User: A histidine on a helix of 4a-hydroxytetrahydrobiopterin dehydratase lies at the heart of the site this nanobody is designed to cover.

The target is: MDGLRDKKCVPCNLKELRPMTEDAAHTLMPQVSEWNLVKEDGIFKLKRTWKVKTFTKGLEFFKIVADLAESEGHHPDLHLVGWNNVTIEIWTHAVGGLTENDFILAAKIDKLNVNDLLRRKPSD

The starting nanobody is: EVQLLESGGGEVQPGGSLRLSCAASGFTISNTAMSWYRQAPGKQREWVSVITSGGSTRYAESVKGRFTISRDNAKNTLYLQMSSLRAEDTAVYYCTSFTRLPGSLITYKAYWGQGTLVTVKP

Here is the predicted structure of the unmutated complex.
């Protein structure tokens, strides 16, 4: 079992309402290494972008993510821009930053079986 | 230009020890989070350990108590001390850094080395 993706999100009202320190976030980033750690307007977020095959495949991707988010009780920001560019941002609004729930959701999104929806990445 | 070069891999008997090194250039490792990953033949790459700029460490459950991550900031080098090695530790080991990208926004990106092979003989 792979750590974060095997955990369940915990409602924020059961925990101290403070965001993670940057150092603590960096201890978890290796388990979600496809995501970028970004800071926008003083708020740390997890951000990842995919290129989908078609606009409707982007909507399918979002439906799969939405079902997961509902089951976890933790919800990301979903962006479909330029018809095939999907960006997902994850942060915890109640604390204005990152919590372990954000990392748990990111790890679970990474495990979703969505490869048929995506364009192939260029070779390294 | 960020570059990461792993070394120290080789063949070892079960129960043996190895120390892996990762020489970094193009950035200062004391200011970044550094990690080790591994990939066994035919398997997905898995995370092994992390050390942050603040010195915090974490380990995957499969290696906890047997592996120790450390760094030497003067040499700009990351280490993985492996002990009590087992057959399932056979893999290519990769060094990574989460390095801040230049620009006005704070964004961190993972950079990867080429890997060093560790073989634990039966």
């Amino acid at each position: 079992m792979d750590g974060l993706r095997d955990k369940k999100c915990v409602p924020c009202n059961l925990k101290e309402l403070r965001p993670m320190t940057e150092d603590a976030a960096h201890t978890l980033m290796p388990q979600v290494s496809e995501w970028n750690l970004v800071k926008e307007d003083g708020i740390f977020k997890l951000k990842r972008t995919w290129k989908v095959k078609t606009f409707t495949k982007g909507l399918e991707f979002f439906k799969i993510v939405a079902d997961l988010a509902e089951s976890e009780g933790h919800h990301p920001d979903l962006h479909l821009v330029g018809w095939n560019n999907v960006t997902i941002e994850i942060w915890t609004h109640a604390v204005g930053g990152l919590t372990e729930n954000d990392f748990i959701l990111a790890a679970k999104i990474d495990k979703l079986n969505v490869n048929d929806l995506l364009r192939r990445k260029p070779s390294d | 230009e960020v570059q990461l070069l792993e070394s120290g891999g080789g063949e070892v008997q079960p129960g043996g020890s190895l120390r892996l090194s990762c020489a970094a250039s193009g950035f200062t490792i004391s200011n970044t989070a550094m990690s080790w990953y591994r990939q066994a033949p035919g398997k997905q790459r898995e995370w092994v350990s992390v050390i942050t700029s603040g010195g915090s460490t974490r380990y995957a459950e499969s290696v906890k108590g047997r592996f120790t991550i450390s760094r030497d900031n003067a040499k700009n080098t990351l280490y993985l001390q492996m002990s009590s090695l087992r057959a399932e530790d056979t893999a290519v080991y990769y060094c990574t850094s989460f390095t801040r990208l230049p620009g006005s926004l704070i964004t961190y990106k993972a950079y990867w080395g080429q890997g060093t092979l560790v073989t634990v003989k039966p």

How should I read the comparisons?

Model: Every structure and every effect on binding discussed here is computed, not measured. Numbering runs sequentially along each chain, not by an antibody scheme. The target's histidine is H26, with D23, T27 and P30 in the same helical stretch and a strand from N36 to E40 alongside.

User: The first round is L105D in CDR3, where the leucine makes no steady contact with the target. What happens?

Model: Predicted binding is stronger, and this becomes the current lead. D105 only grazes the target's K39, though their opposite charges may help.

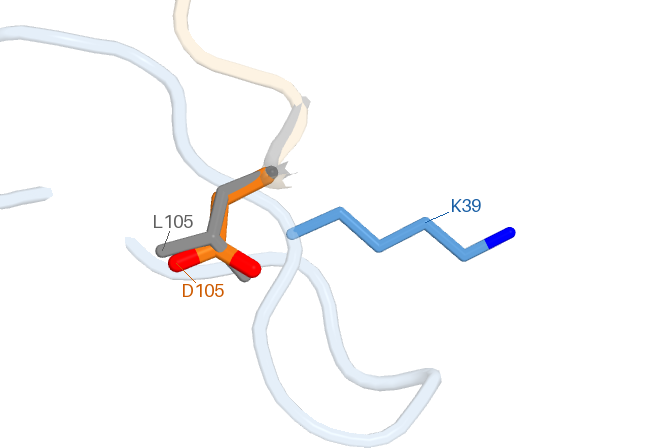
L105D is shown with target K39, the old side chain in gray, the new one in orange and the target in blue. Throughout, dashed lines are the polar contacts of just the one model drawn; the text goes by what most predictions agree on, which may be fewer bonds.

User: The binder's I106 rests against target K39, and their backbones share a hydrogen bond. What about I106N?

Model: It is far inferior by the score and is dropped. No reliable pose emerges, so this version of the interface may depend on nonpolar contact there.

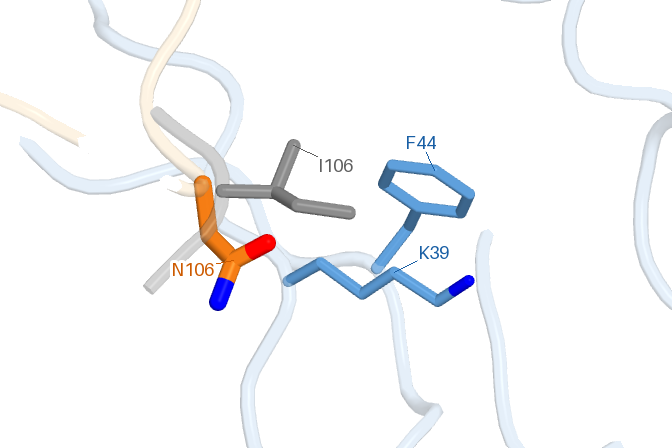
I106N is shown with target K39 and F44.

User: In CDR2, S53 just brushes target D23. How does S53V fare?

Model: By the model, it is much less likely to bind, so serine stays. Valine also brushes D23, while the binder's F98 loses contact with target S33. These small changes do not explain so large a drop.

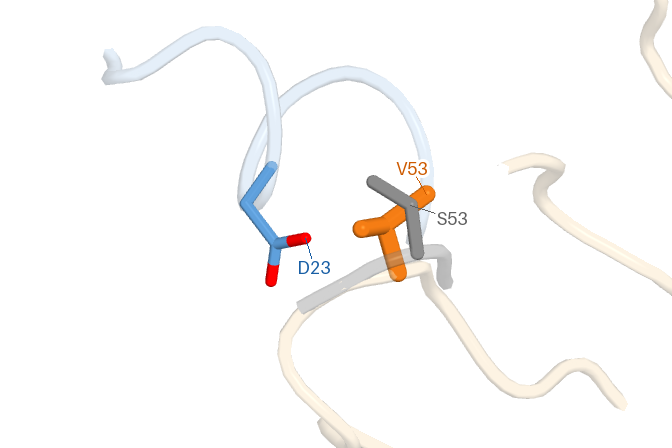
S53V appears beside target D23.

User: Y108 in CDR3 hydrogen-bonds to target E22, lies against H26 and L37, and pairs with the L37 backbone. What does Y108E do?

Model: Predicted binding is far weaker, and tyrosine is kept. The binder cannot be placed with confidence, plausibly because a charged side chain cannot supply the ring's broad packing surface.

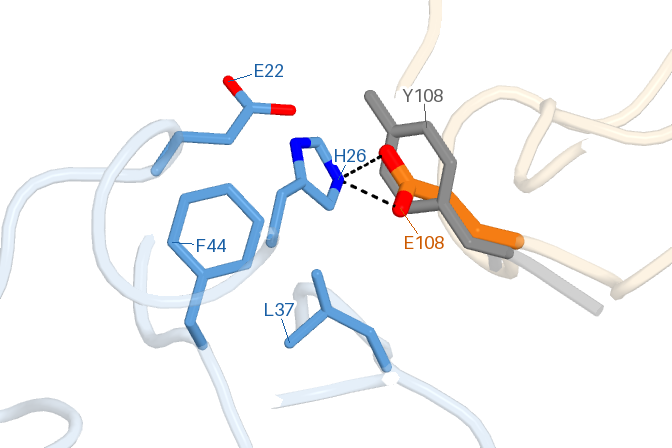
Y108E is shown with target E22, H26, L37 and F44.

User: And A33Y in CDR1, where alanine sits against target H26?

Model: That replacement is far inferior by the score and is set aside. Its pose is uncertain; tyrosine may be too large for the space by the helix.

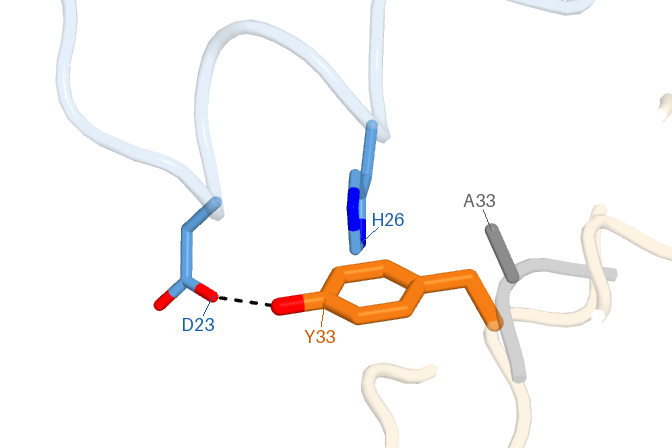
A33Y appears with target D23 and H26.

User: In the current lead, CDR3's F98 touches target M29, P30 and S33. What comes of F98T?

Model: The design is much more likely to bind, by the model, making L105D+F98T the current lead. T98 hydrogen-bonds to the backbone of target H26 and nestles against H26 and M29. The pose shifts: the binder's S53 gains hydrogen bonds to target D23, and its T96 meets target P30, while its S35, Y37 and W47 lose interactions with that proline. A smaller, polar side chain probably lets the helix settle more favorably.

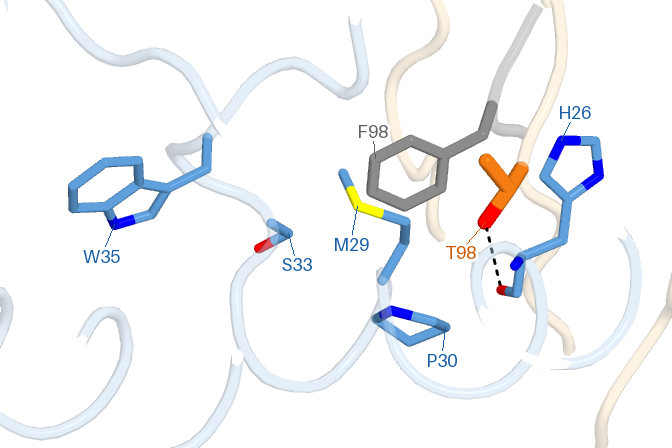
F98T is shown with target H26, M29, P30, S33 and W35.

User: The binder's S53 now bonds to target D23 through both backbone and side chain. What about S53G?

Model: Predicted binding is about the same, and the current lead stands. Glycine hardly reaches D23, but the binder's W112 gains a hydrogen bond to the target's P30 backbone, which may compensate.

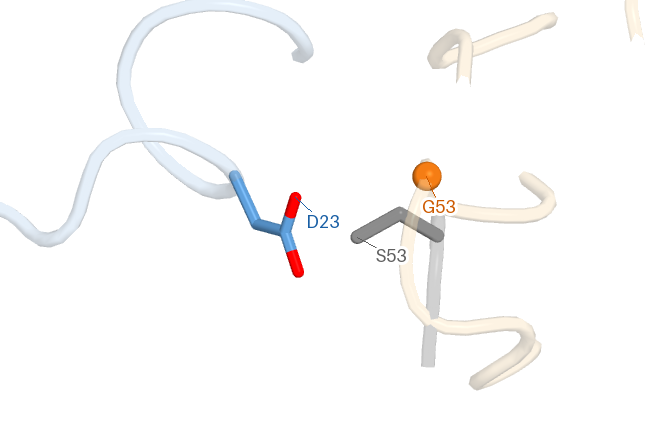
S53G appears beside target D23.

User: The binder's A33 now only skims target D23, H26 and T27. How does A33I compare?

Model: It is level by the score, so alanine remains. Isoleucine fits against all three, a gain perhaps offset by the lost backbone bond from binder S53 to D23.

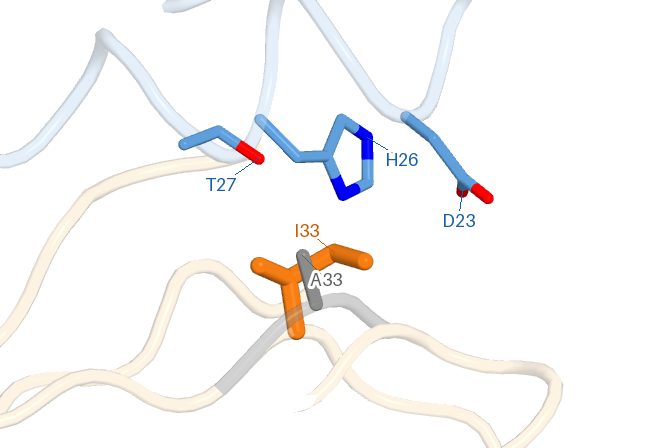
A33I is shown with target D23, H26 and T27.

User: What of R58G in CDR2, where arginine lightly touches target T27?

Model: By the model, it is about as likely to bind, and it is not carried forward. Glycine has no lasting contact, and binder S53 again loses its backbone bond. The arginine seems to contribute little in this pose.

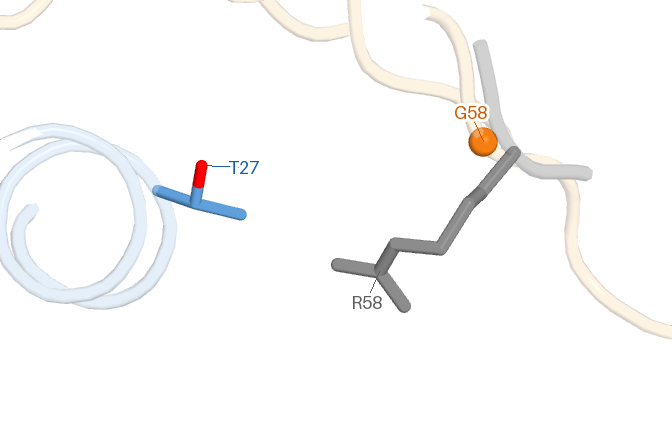
R58G appears with target T27.

User: The binder's Y108 now lies against target H26, L37 and F44, still paired with the L37 backbone. What does Y108I do?

Model: Predicted binding is much weaker, so tyrosine stays. Isoleucine keeps the backbone bond and touches H26 and L37, but misses F44. The binder's T98 and S53 also lose hydrogen bonds involving backbone atoms, and its I106 leaves target V38. Being nonpolar is apparently not enough without the ring's reach.

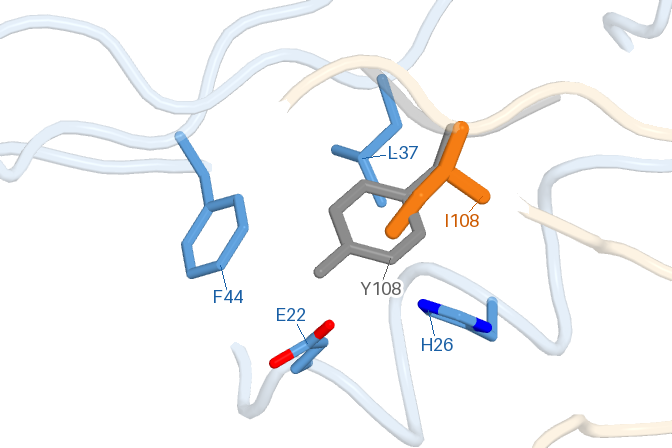
Y108I is shown with target E22, H26, L37 and F44.

User: In the current lead, I106 touches target V38 and pairs with the K39 backbone. And I106V?

Model: There is little to separate them by the score, and the current lead holds. Valine keeps the backbone bond without touching V38, suggesting that this packing is dispensable here.

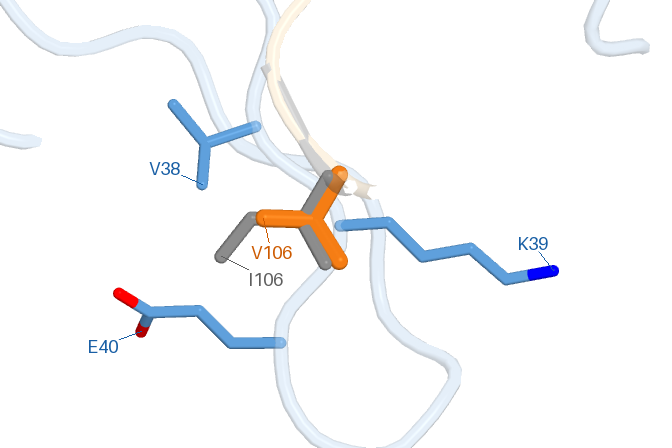
I106V appears with target V38, K39 and E40.

User: How about Y108K, replacing the ring that meets target H26, L37 and F44?

Model: The model makes it far less likely to bind, and it is rejected. Lysine holds no stable contact, and the binder's K109 loses its hydrogen bond to the target's S33 backbone. A flexible, charged chain seems ill suited to this largely nonpolar patch.

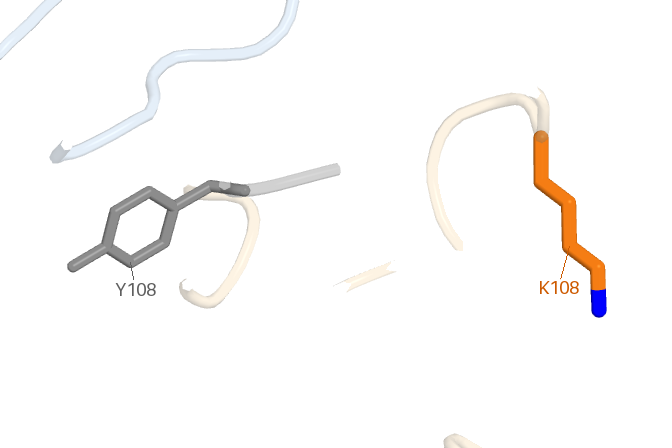
Y108K is shown with the old binder laid onto the new pose and no target residue close enough to draw.

User: What does I106N do in the current lead, where isoleucine contacts target V38 and the K39 backbone?

Model: It is superior by the score and joins the current lead. N106 keeps the backbone pairing and adds a side-chain hydrogen bond to the K39 backbone. The same replacement fares badly without F98T, so the shifted pose probably brings the amide within reach of its partner.

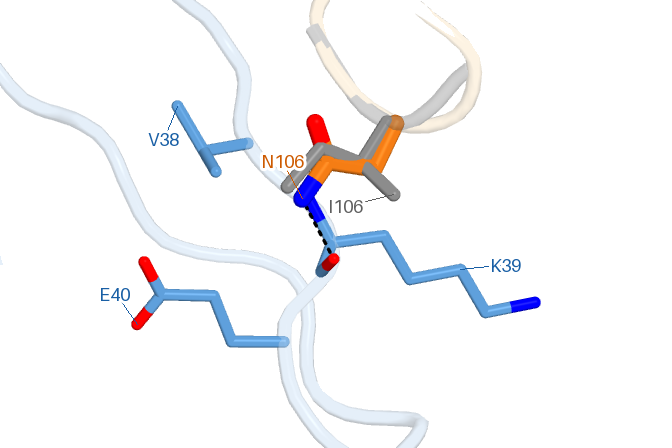
I106N appears with target V38, K39 and E40.

User: T96, at the base of CDR3, leans on target P30. What about T96N?

Model: Predicted binding is weaker, and threonine is retained. Asparagine still touches P30, but the binder's A110 no longer does. The more polar amide may disturb the fit around the proline ring.

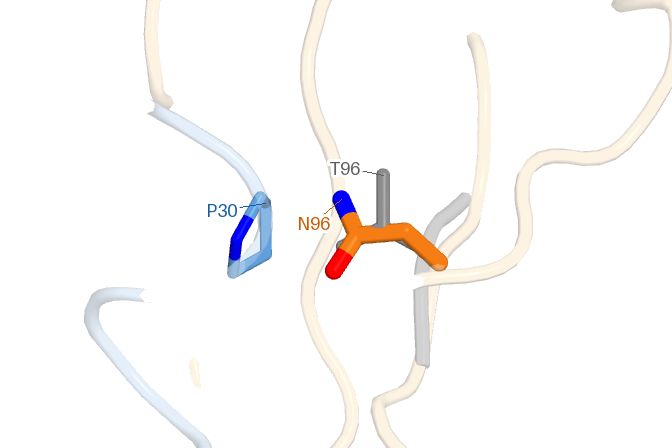
T96N is shown with target P30.

User: And S53F, replacing the serine that hydrogen-bonds to target D23?

Model: It roughly ties by the score and is not adopted. Phenylalanine keeps the backbone bond and spreads over target E22, D23 and H26, while binder T52 bonds to D23 and binder A33 meets H26. These gains may merely balance the lost hydroxyl.

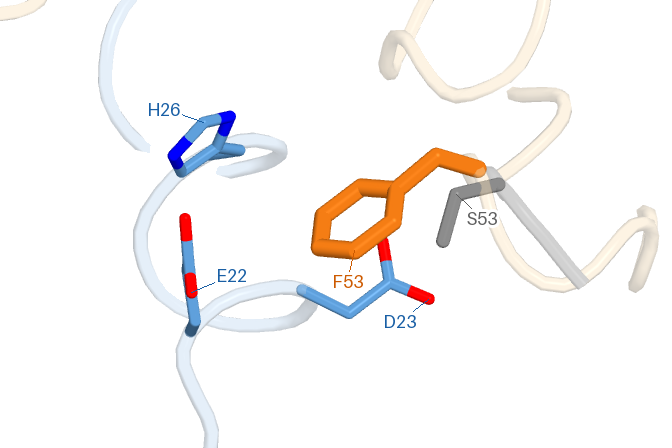
S53F appears with target E22, D23 and H26.

User: T52 in CDR2 sits against target D23. How does T52R fare?

Model: Predicted binding is essentially unchanged, so threonine stays. Arginine keeps that contact and forms a salt bridge with D23, but the cost of stripping water from both charges may cancel the benefit.

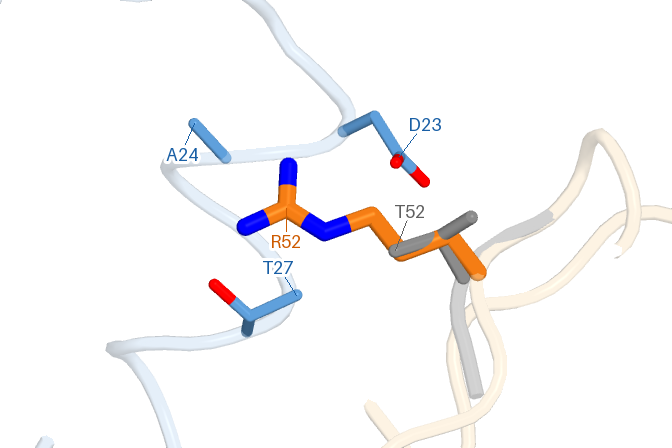
T52R is shown with target D23, A24 and T27.

User: Which design ranks highest overall?

Model: L105D+F98T+I106N is far superior to the start by the score, and its interface is predicted with confidence.

Its sequence is: EVQLLESGGGEVQPGGSLRLSCAASGFTISNTAMSWYRQAPGKQREWVSVITSGGSTRYAESVKGRFTISRDNAKNTLYLQMSSLRAEDTAVYYCTSTTRLPGSDNTYKAYWGQGTLVTVKP

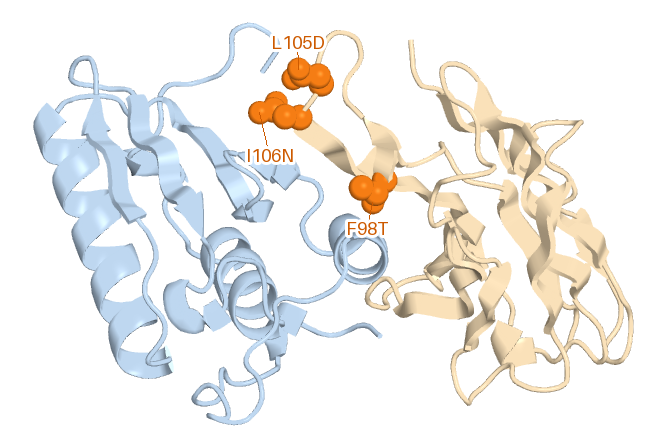
The whole final complex has the target in pale blue and the binder in pale orange, with side chains that differ from the start as orange spheres.

User: What does this target want from a binder?

Model: The predictions favor a CDR3 that grips both helix and strand. They prefer tyrosine at binder position 108, against target H26, L37 and F44; a small hydrogen-bonding threonine at 98, by the H26 backbone; and threonine at 96, on P30. With T98 present, asparagine at 106 suits the target's K39 backbone, and aspartate is favored next door at 105. In that pose, binder positions 33, 52, 53 and 58 tolerate the replacements tried, but extra contacts around target D23 bring no predicted gain. The predictions argue against charged or aliphatic replacements at 108 and asparagine at 96, and, at least while F98 remains, against tyrosine at 33, valine at 53 and asparagine at 106.